Target, a DUF222 domain-containing protein from Propionibacteriales (possibly one domain of it): MLGRVEFTEAELTIALTAAGKATLAAQSREIRKGRVDVEDSWRALGGYGRYQLLHRLGDQLLPVLASLPDVDRVHGERPSYSAAQVRAAVAEHAEDAGGRLRRQALVLARTALVQTALSALPPWHDPAQQAPGQEPGDDIPDPR

Starting design, a 63-residue minibinder: DEEEDDELDDEAERMIRRIEEEDEEDEEAAAAAAGASEEERYVYAAIRLAMLLNPDAGLFLIV

The predicted pose of the binder on its target:
């Protein structure tokens, strides 16, 4: 049983990239109509543009991801959270936007982005399937 | 304060639905039905509403 969900840096990069591509599609009718591939638009941002977008998304979404309830991770599966769980975590971190409708719009958008990010995560690899002693069990102390 | 007012949340959801409908009207000349799933359309509409109501943010806004 885990005390919290832990994502690797690689997992977080994959998740935030998926969220970033969703924001590109939201802002571009040509992507939404299928006339432009979002992957091409992502590359066209350049290194600085991708950094800026991921940094802004990370500031907003990483605290939410870190606060999600513990779930049992199953080898070969992605973590799964209900929409209500994600929305509650997003609302817990929401700032005052100067009006209830403005705040709720941010909450709904961030909920959708967190869901998008979680759906992009690769299946989890159980450390017990890689090599004995990689993560401590109860029977054999890790010598370090 | 406003954290648990589900009835106020419904207004934003209705606006998201209207944005989805407007986007479909704009896509008449494209193969729009094949361009995005229903889930994707919701995601895009939610982001667009957030940008419309928080206009200080610019092109890549999600603050």
């Amino acid at each position: 049983m885990l005390g919290r969900v832990e994502f690797t840096e690689a997992e977080l990069t994959i998740a935030l990239t998926a969220a970033g591509k969703a924001t590109l599609a939201a802002q571009s009718r040509e992507i939404r109509k299928g006339r432009v591939d979002v992957e091409d638009s992502w590359r066209a941002l350049g290194g600085y543009g991708r950094y800026q977008l991921l940094h802004r998304l990370g500031d907003q979404l990483l605290p939410v991801l870190a606060s999600l309830p513990d779930v049992d991770r199953v080898h070969g599966e992605r973590p799964s959270y209900s929409a209500a769980q994600v929305r509650a975590a997003v609302a817990e971190h929401a700032e005052d936007a100067g009006g209830r409708l403005r705040r709720q719009a941010l909450v709904l958008a961030r909920t959708a982005l967190v869901q998008t990010a979680l759906s992009a995560l690769p299946p989890w690899h159980d450390p017990a399937q890689q090599a004995p002693g990689q993560e401590p069990g109860d029977d054999i102390p890790d010598p370090r | 304060d406003e954290e648990e007012d589900d009835e106020l949340d419904d207004e934003a959801e209705r606006m998201i639905r209207r944005i989805e409908e407007e986007d479909e009207e704009d896509e008449e000349a494209a193969a729009a039905a094949a361009g995005a799933s229903e889930e994707e359309r919701y995601v895009y509409a939610a982001i667009r509403l957030a940008m419309l109501l928080n206009p200080d943010a610019g092109l890549f806004l999600i603050v």

The site was largely helical, with a nonpolar surface formed by target A22, A26, L101, A105, L106, L108 and L113 and bordered by basic residues such as R32, K33, R100 and R102. The binder laid its third helix across this surface, while its first helix met the target from R100 to L108.

All structures here were predicted, and the outcomes were computed from their interfaces rather than measured. Each variant was made from the baseline, the best design up to that point, and compared with it. Mutations always refer to the binder.

## Variant 1

D26Q, A30W and V63H together ranked level with the starting design. Glutamine at position 26 replaced a salt bridge to target R29 with a hydrogen bond, and the tryptophan reached target K33 and R35. Position 63 made no lasting contact in either form. The added contacts brought no net benefit, and the mutations were not kept.

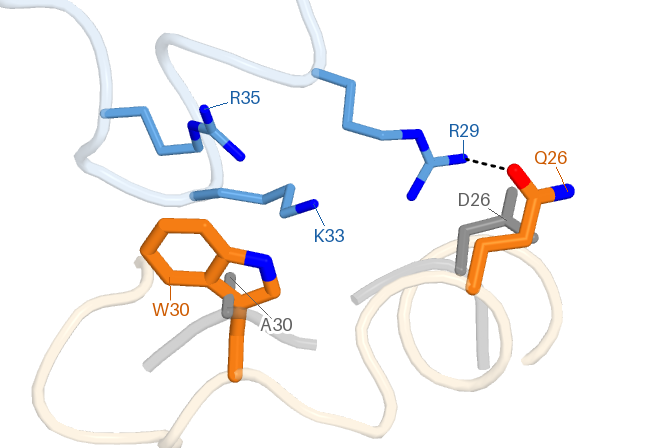
D26Q and A30W near target R29, K33 and R35, with old side chains in gray, new ones in orange and target residues in blue. The close-ups each come from a single predicted structure, whose polar contacts are dashed; only those that persist from model to model count as bonds in the text.

## Variant 2

The combination of L8Q, A30Y, Y42D and R48V ranked far lower and was discarded. In the baseline, binder L8 lay against target R100, and binder R48 against target A26 and R32. The variant could not be placed reliably on the target, so there were no new contacts to show which mutation was responsible.

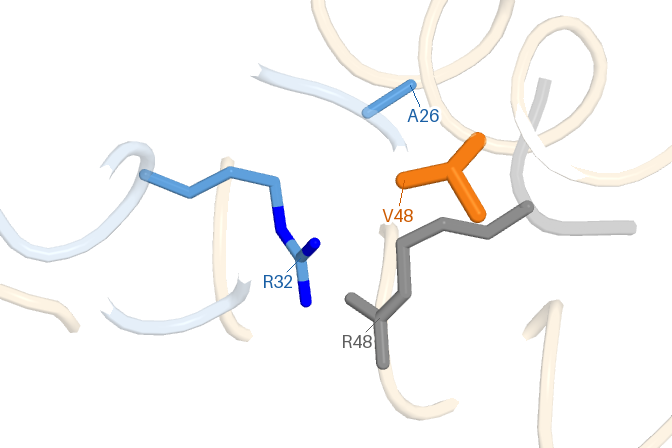
R48V with target A26 and R32.

## Variant 3

With L8D, M15Y and V63Q, the prediction was essentially a tie, and the baseline stayed. In the first helix, position 8 exchanged its contact with target R100 for a backbone hydrogen bond to target Q104, which binder D9 released. The tyrosine settled against target L101. Leucine thus appeared dispensable at position 8.

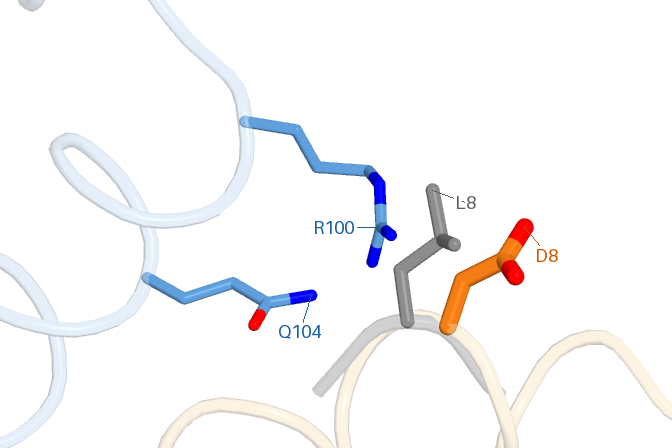
L8D beside target R100 and Q104.

## Variant 4

L8Q, V43Y, N54E and L59Q underperformed severely in silico and were dropped. No dependable binding arrangement emerged. Binder V43 had rested on target A112, and the loop residue N54 on target L106, so a bulky ring or a new charge may have suited these nonpolar neighbors poorly. L8Q, shared with variant 2, was also a suspect.

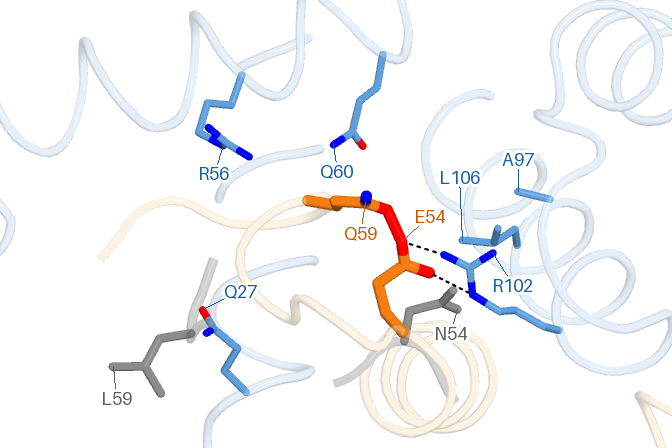
N54E and L59Q among target Q27, R56, Q60, A97, R102 and L106.

## Variant 5

A variant carrying E13Q, Y44Q and I62V came out neither ahead nor behind and was not adopted. In the third helix, Y44 had covered target A22, A25, A26 and R32, whereas glutamine retained only A25. Position 13 stayed against target L108. Despite its broad footprint, the aromatic ring seemed replaceable.

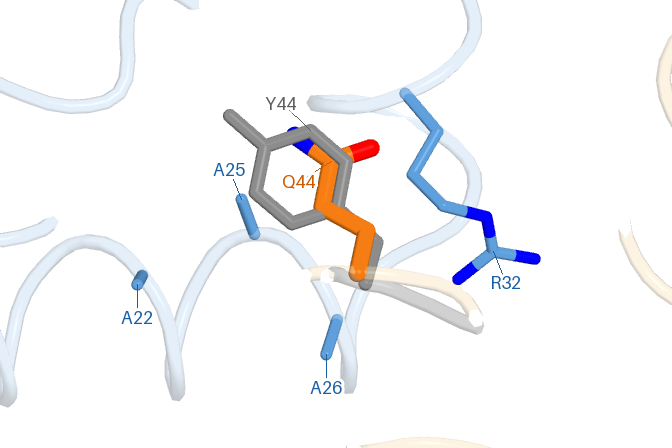
Y44Q facing target A22, A25, A26 and R32.

## Variant 6

D9L, N54M, F60L and I62N left the ranking about where it was, so the baseline held. Leucine at position 9 gave up a hydrogen bond to target Q104 to lie against R87 and L108, and the methionine spread over target A97, R102 and L106. Meanwhile, binder A50 lost touch with target A105 and L106. Gains and losses may have cancelled.

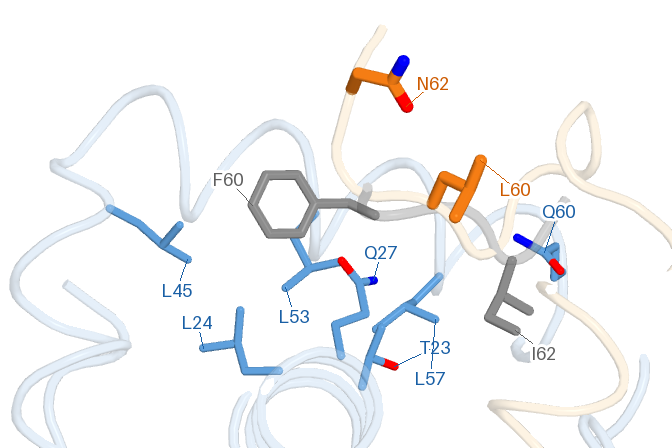
F60L and I62N with target residues including T23, L24, Q27 and L57.

## Variant 7

Pairing N54T with F60L made no real difference by the score, and neither was retained. The threonine touched target R102 instead of L106, while position 60 remained at the fringe of the interface. Binder A57 picked up target L106 and Q60 as binder A50 lost its packing, suggesting that contact had merely been redistributed.

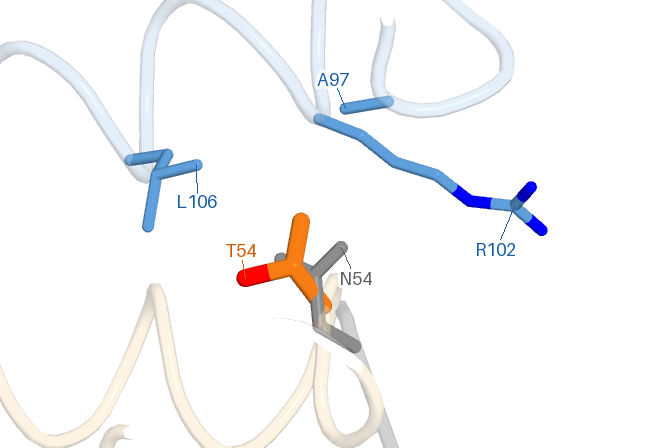
N54T near target A97, R102 and L106.

## Variant 8

L8R and D23S came out far behind in the prediction and were set aside. The complex was too uncertain to interpret. Arginine at position 8 would have brought positive charge beside target R100, and serine could not preserve the salt bridge from binder D23 to target R32. Either change could have spoiled the charge match with this basic target.

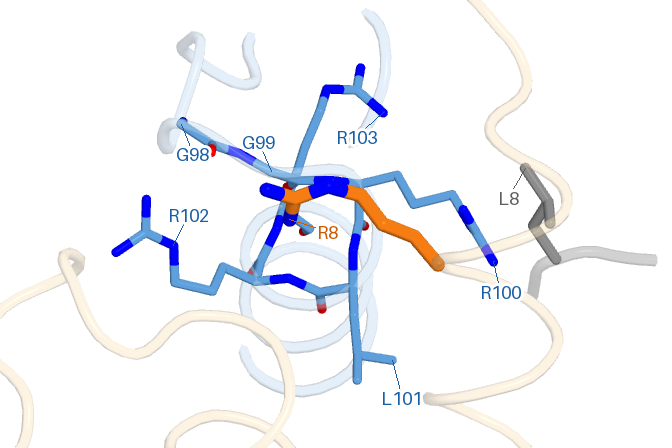
L8R, with the variant laid onto the baseline's pose, beside target residues G98 through R103.

## Variant 9

G35S with V63E performed on a par with the baseline, which remained in place. Neither new side chain engaged the target consistently. The binder's C-terminal loop gained contacts with target T23, R56 and Q60, but these did not move the ranking.

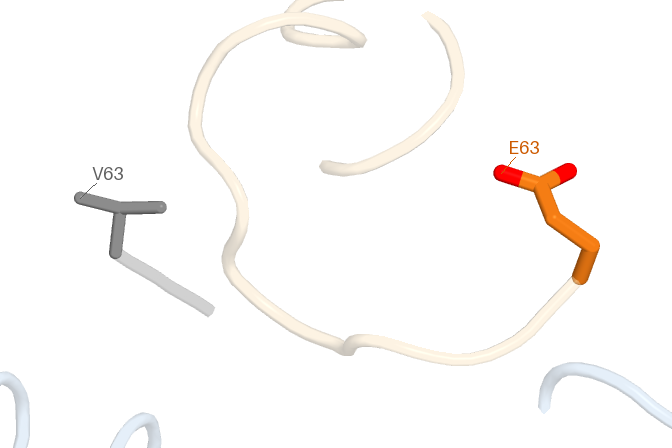
V63E, with the old binder laid onto the new pose and no target residue close enough to draw.

## Variant 10

E2P, D9L and V43T outperformed the starting design in silico and together formed the new baseline. Binder L9 again traded the hydrogen bond with target Q104 for packing against R87 and L108. Threonine, close to valine in size, kept the contact with target A112, and the proline stayed off the interface.

Leucine plausibly suited target L108 and the aliphatic stem of R87 better than aspartate did. However, D9L had also been part of the tie in variant 6, so the credit belonged to the combination.

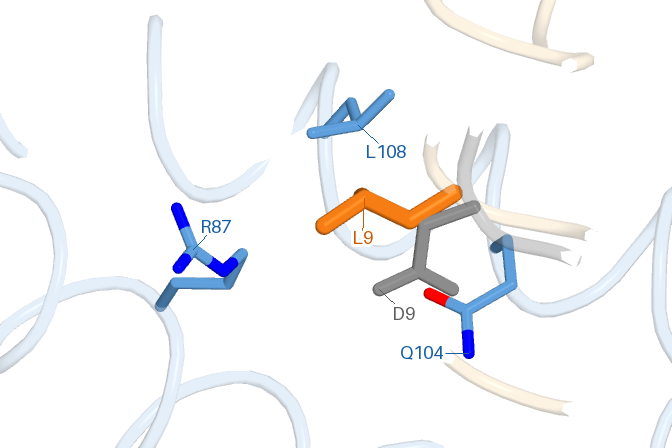
D9L with target R87, Q104 and L108.

## Variant 11

Adding A46I, L53F and F60A gave a design that was greatly inferior by the score and was not kept. It had no trustworthy placement on the target. Previously, binder A46 had met target A109, binder L53 had met L101 and R102, and binder F60 had met T23 and L113. Enlarging the helix residues may have crowded a close fit, while alanine removed nonpolar surface from the loop.

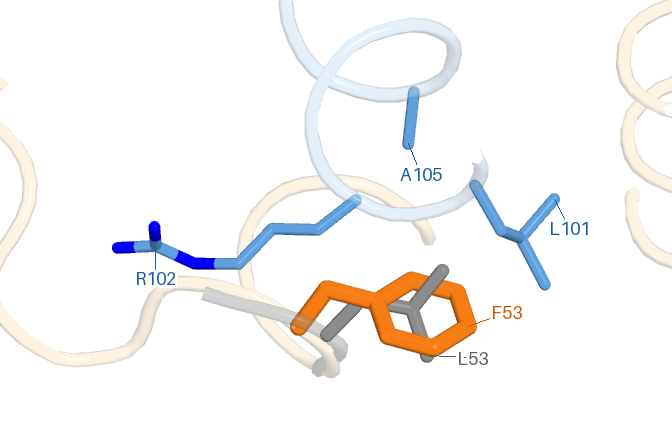
Binder L53F beside target L101, R102 and A105.

## Variant 12

D5E, R18E, A36L and A57H ranked far higher, and all four were carried forward. Alanine at loop position 57 had only grazed target L106. Histidine lay against that leucine and formed hydrogen bonds with target E95 and R110, as befits a flat ring that can both donate and accept them. Binder A50 also regained target A105, and binder F60 reached L106.

Positions 18 and 36 made no persistent contact, and position 5 very little. The histidine was therefore the likeliest contributor, although it was not tested alone and R18E also made the binder more negative opposite a basic site.

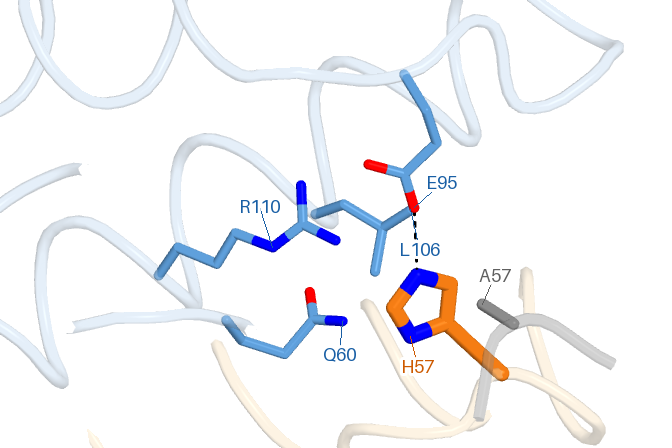
A57H among target Q60, E95, L106 and R110.

## Variant 13

Y42S, R48W and M51Y, all in the third helix, fell far behind in the prediction and were rejected. Binder R48 had lain along target A26 and R32, and binder M51 along Q27. Rigid aromatic rings may not have fitted where flexible chains had, but there was no reliable complex in which to check this.

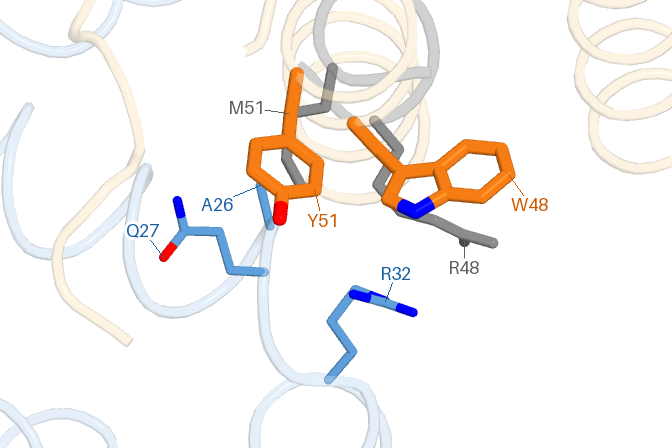
R48W and M51Y facing target A26, Q27 and R32.

## Variant 14

The pair R48Q and L61N underperformed by a wide margin in silico, leaving the baseline unchanged. Glutamine removed the positive charge near target R32 but scarcely reached R32 or A26, and binder I47 lost target A22. Position 61 kept its backbone hydrogen bond to target R56. Arginine's long chain may have contributed more through packing than it cost in repulsion, though an effect of L61N could not be excluded.

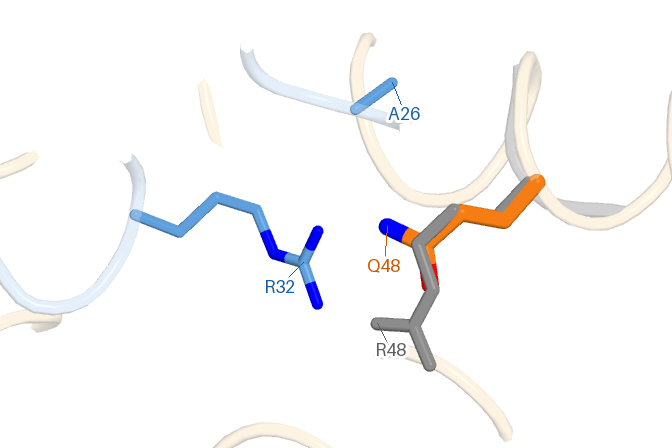
R48Q next to target A26 and R32.

## Variant 15

L8G, E38P, Y44Q and I62V ranked about even with the baseline and were not carried on. Glycine only brushed target R100 and L101, while binder L9 and M15 gained contacts nearby. Glutamine at position 44 kept some packing and hydrogen-bonded to the backbone of target A22 and A26. As in variant 5, it appeared an adequate substitute for tyrosine.

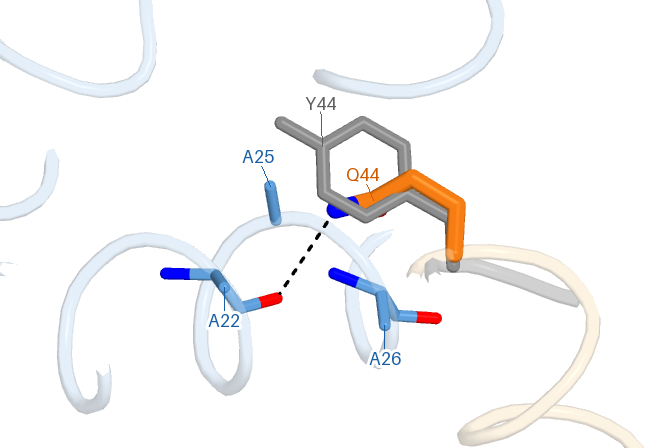
Y44Q with target A22, A25 and A26.

## Variant 16

E13Q, N54F, H57A and L61N proved inferior by the score, so the baseline stood. Returning position 57 to alanine erased its hydrogen bonds to target E95 and R110 and its contact with L106. Phenylalanine at position 54 reached target A97 but forfeited asparagine's hydrogen bond to the backbone of R102. The result was consistent with a role for these polar loop contacts, although binder A50 and L53 also lost packing.

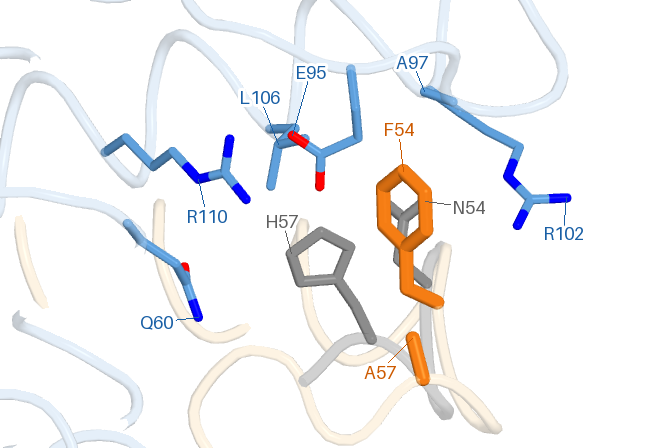
N54F and H57A among target Q60, E95, A97, R102, L106 and R110.

## Variant 17

L8A and A29T came out ahead in the prediction, and this variant became the baseline. Alanine kept the contact with target R100 while releasing L101, and threonine in the second helix settled against target R32. Binder E5 gained a salt bridge to target R100, and binder L9 added target Q104. A smaller residue at position 8 may have let the first helix seat better, but the two mutations were not separated.

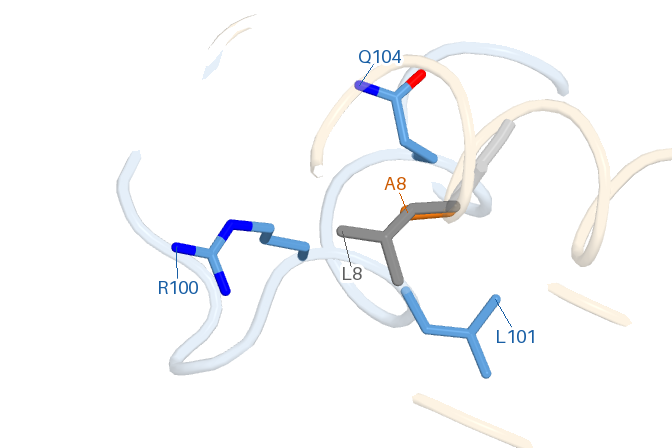
L8A near target R100, L101 and Q104.

## Variant 18

With E13P, A50S and V63N, the design ranked far lower, and none of them was kept. Binder A50 had fitted against target A105 and L106, which serine hardly reached, and its hydroxyl was probably ill suited to that nonpolar patch. Proline still touched target L108 but may have strained the first helix, where E4 and E5 lost contacts. V63N seemed less likely to matter, since other polar residues had been tolerated there.

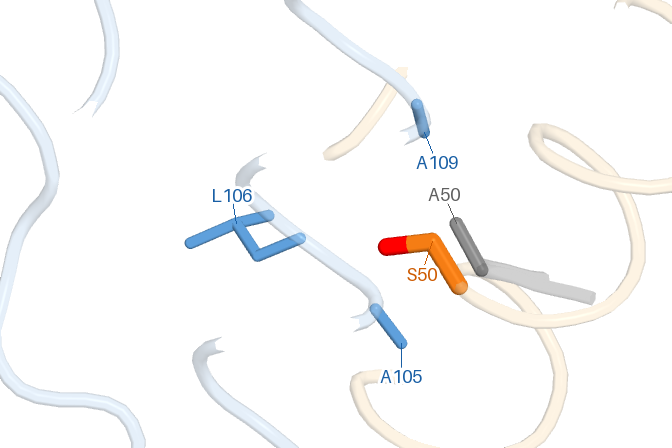
A50S facing target A105, L106 and A109.

## The resulting design and its lessons

The best design overall was variant 17, which ranked far higher than the start and carried E2P, D5E, L8A, D9L, R18E, A29T, A36L, V43T and A57H.

Its sequence: DPEEEDEALDEAERMIREIEEEDEEDEETAAAAAGLSEEERYTYAAIRLAMLLNPDHGLFLIV

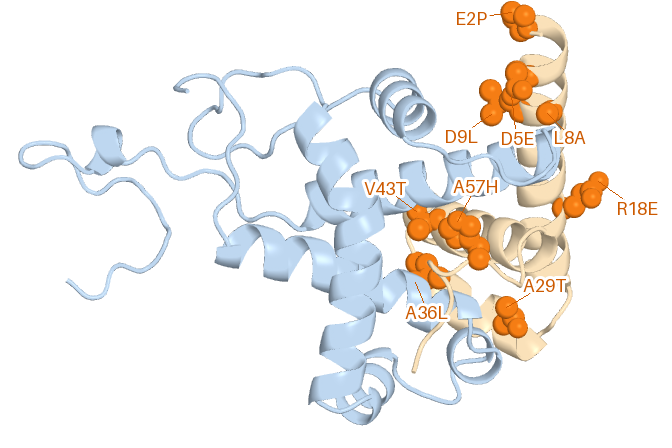
The whole final complex, with the target in pale blue, the binder in pale orange and side chains that differ from the start as orange spheres.

The predictions favored a closely fitting third helix, with binder T43 on target A112, I47 on A22, A26 and L113, A50 on A105 and L106, and binder L53 on L101 and R102. They also favored keeping binder R48 despite the like charge nearby: every variant that replaced it ranked far lower, though each carried other mutations too.

Around that core, the preferred design had a small alanine at binder position 8, leucine at 9 against target L108, and acidic residues at 4 and 5 facing the target's arginines. Its loop combined packing with hydrogen bonds, from binder N54 to target R102 and especially from binder H57 to target E95 and R110. Binder positions 44 and 63 were more forgiving.

The predictions disfavored combinations that put bulkier side chains on the third helix's contact face, arginine at binder position 8, or serine at 50 alongside proline at 13, as well as one that stripped the hydrogen-bonding side chains from 54 and 57. Because mutations came in groups, these preferences were inferences, and together they pointed to a compact nonpolar center with acidic and hydrogen-bonding side chains along the target's basic rim.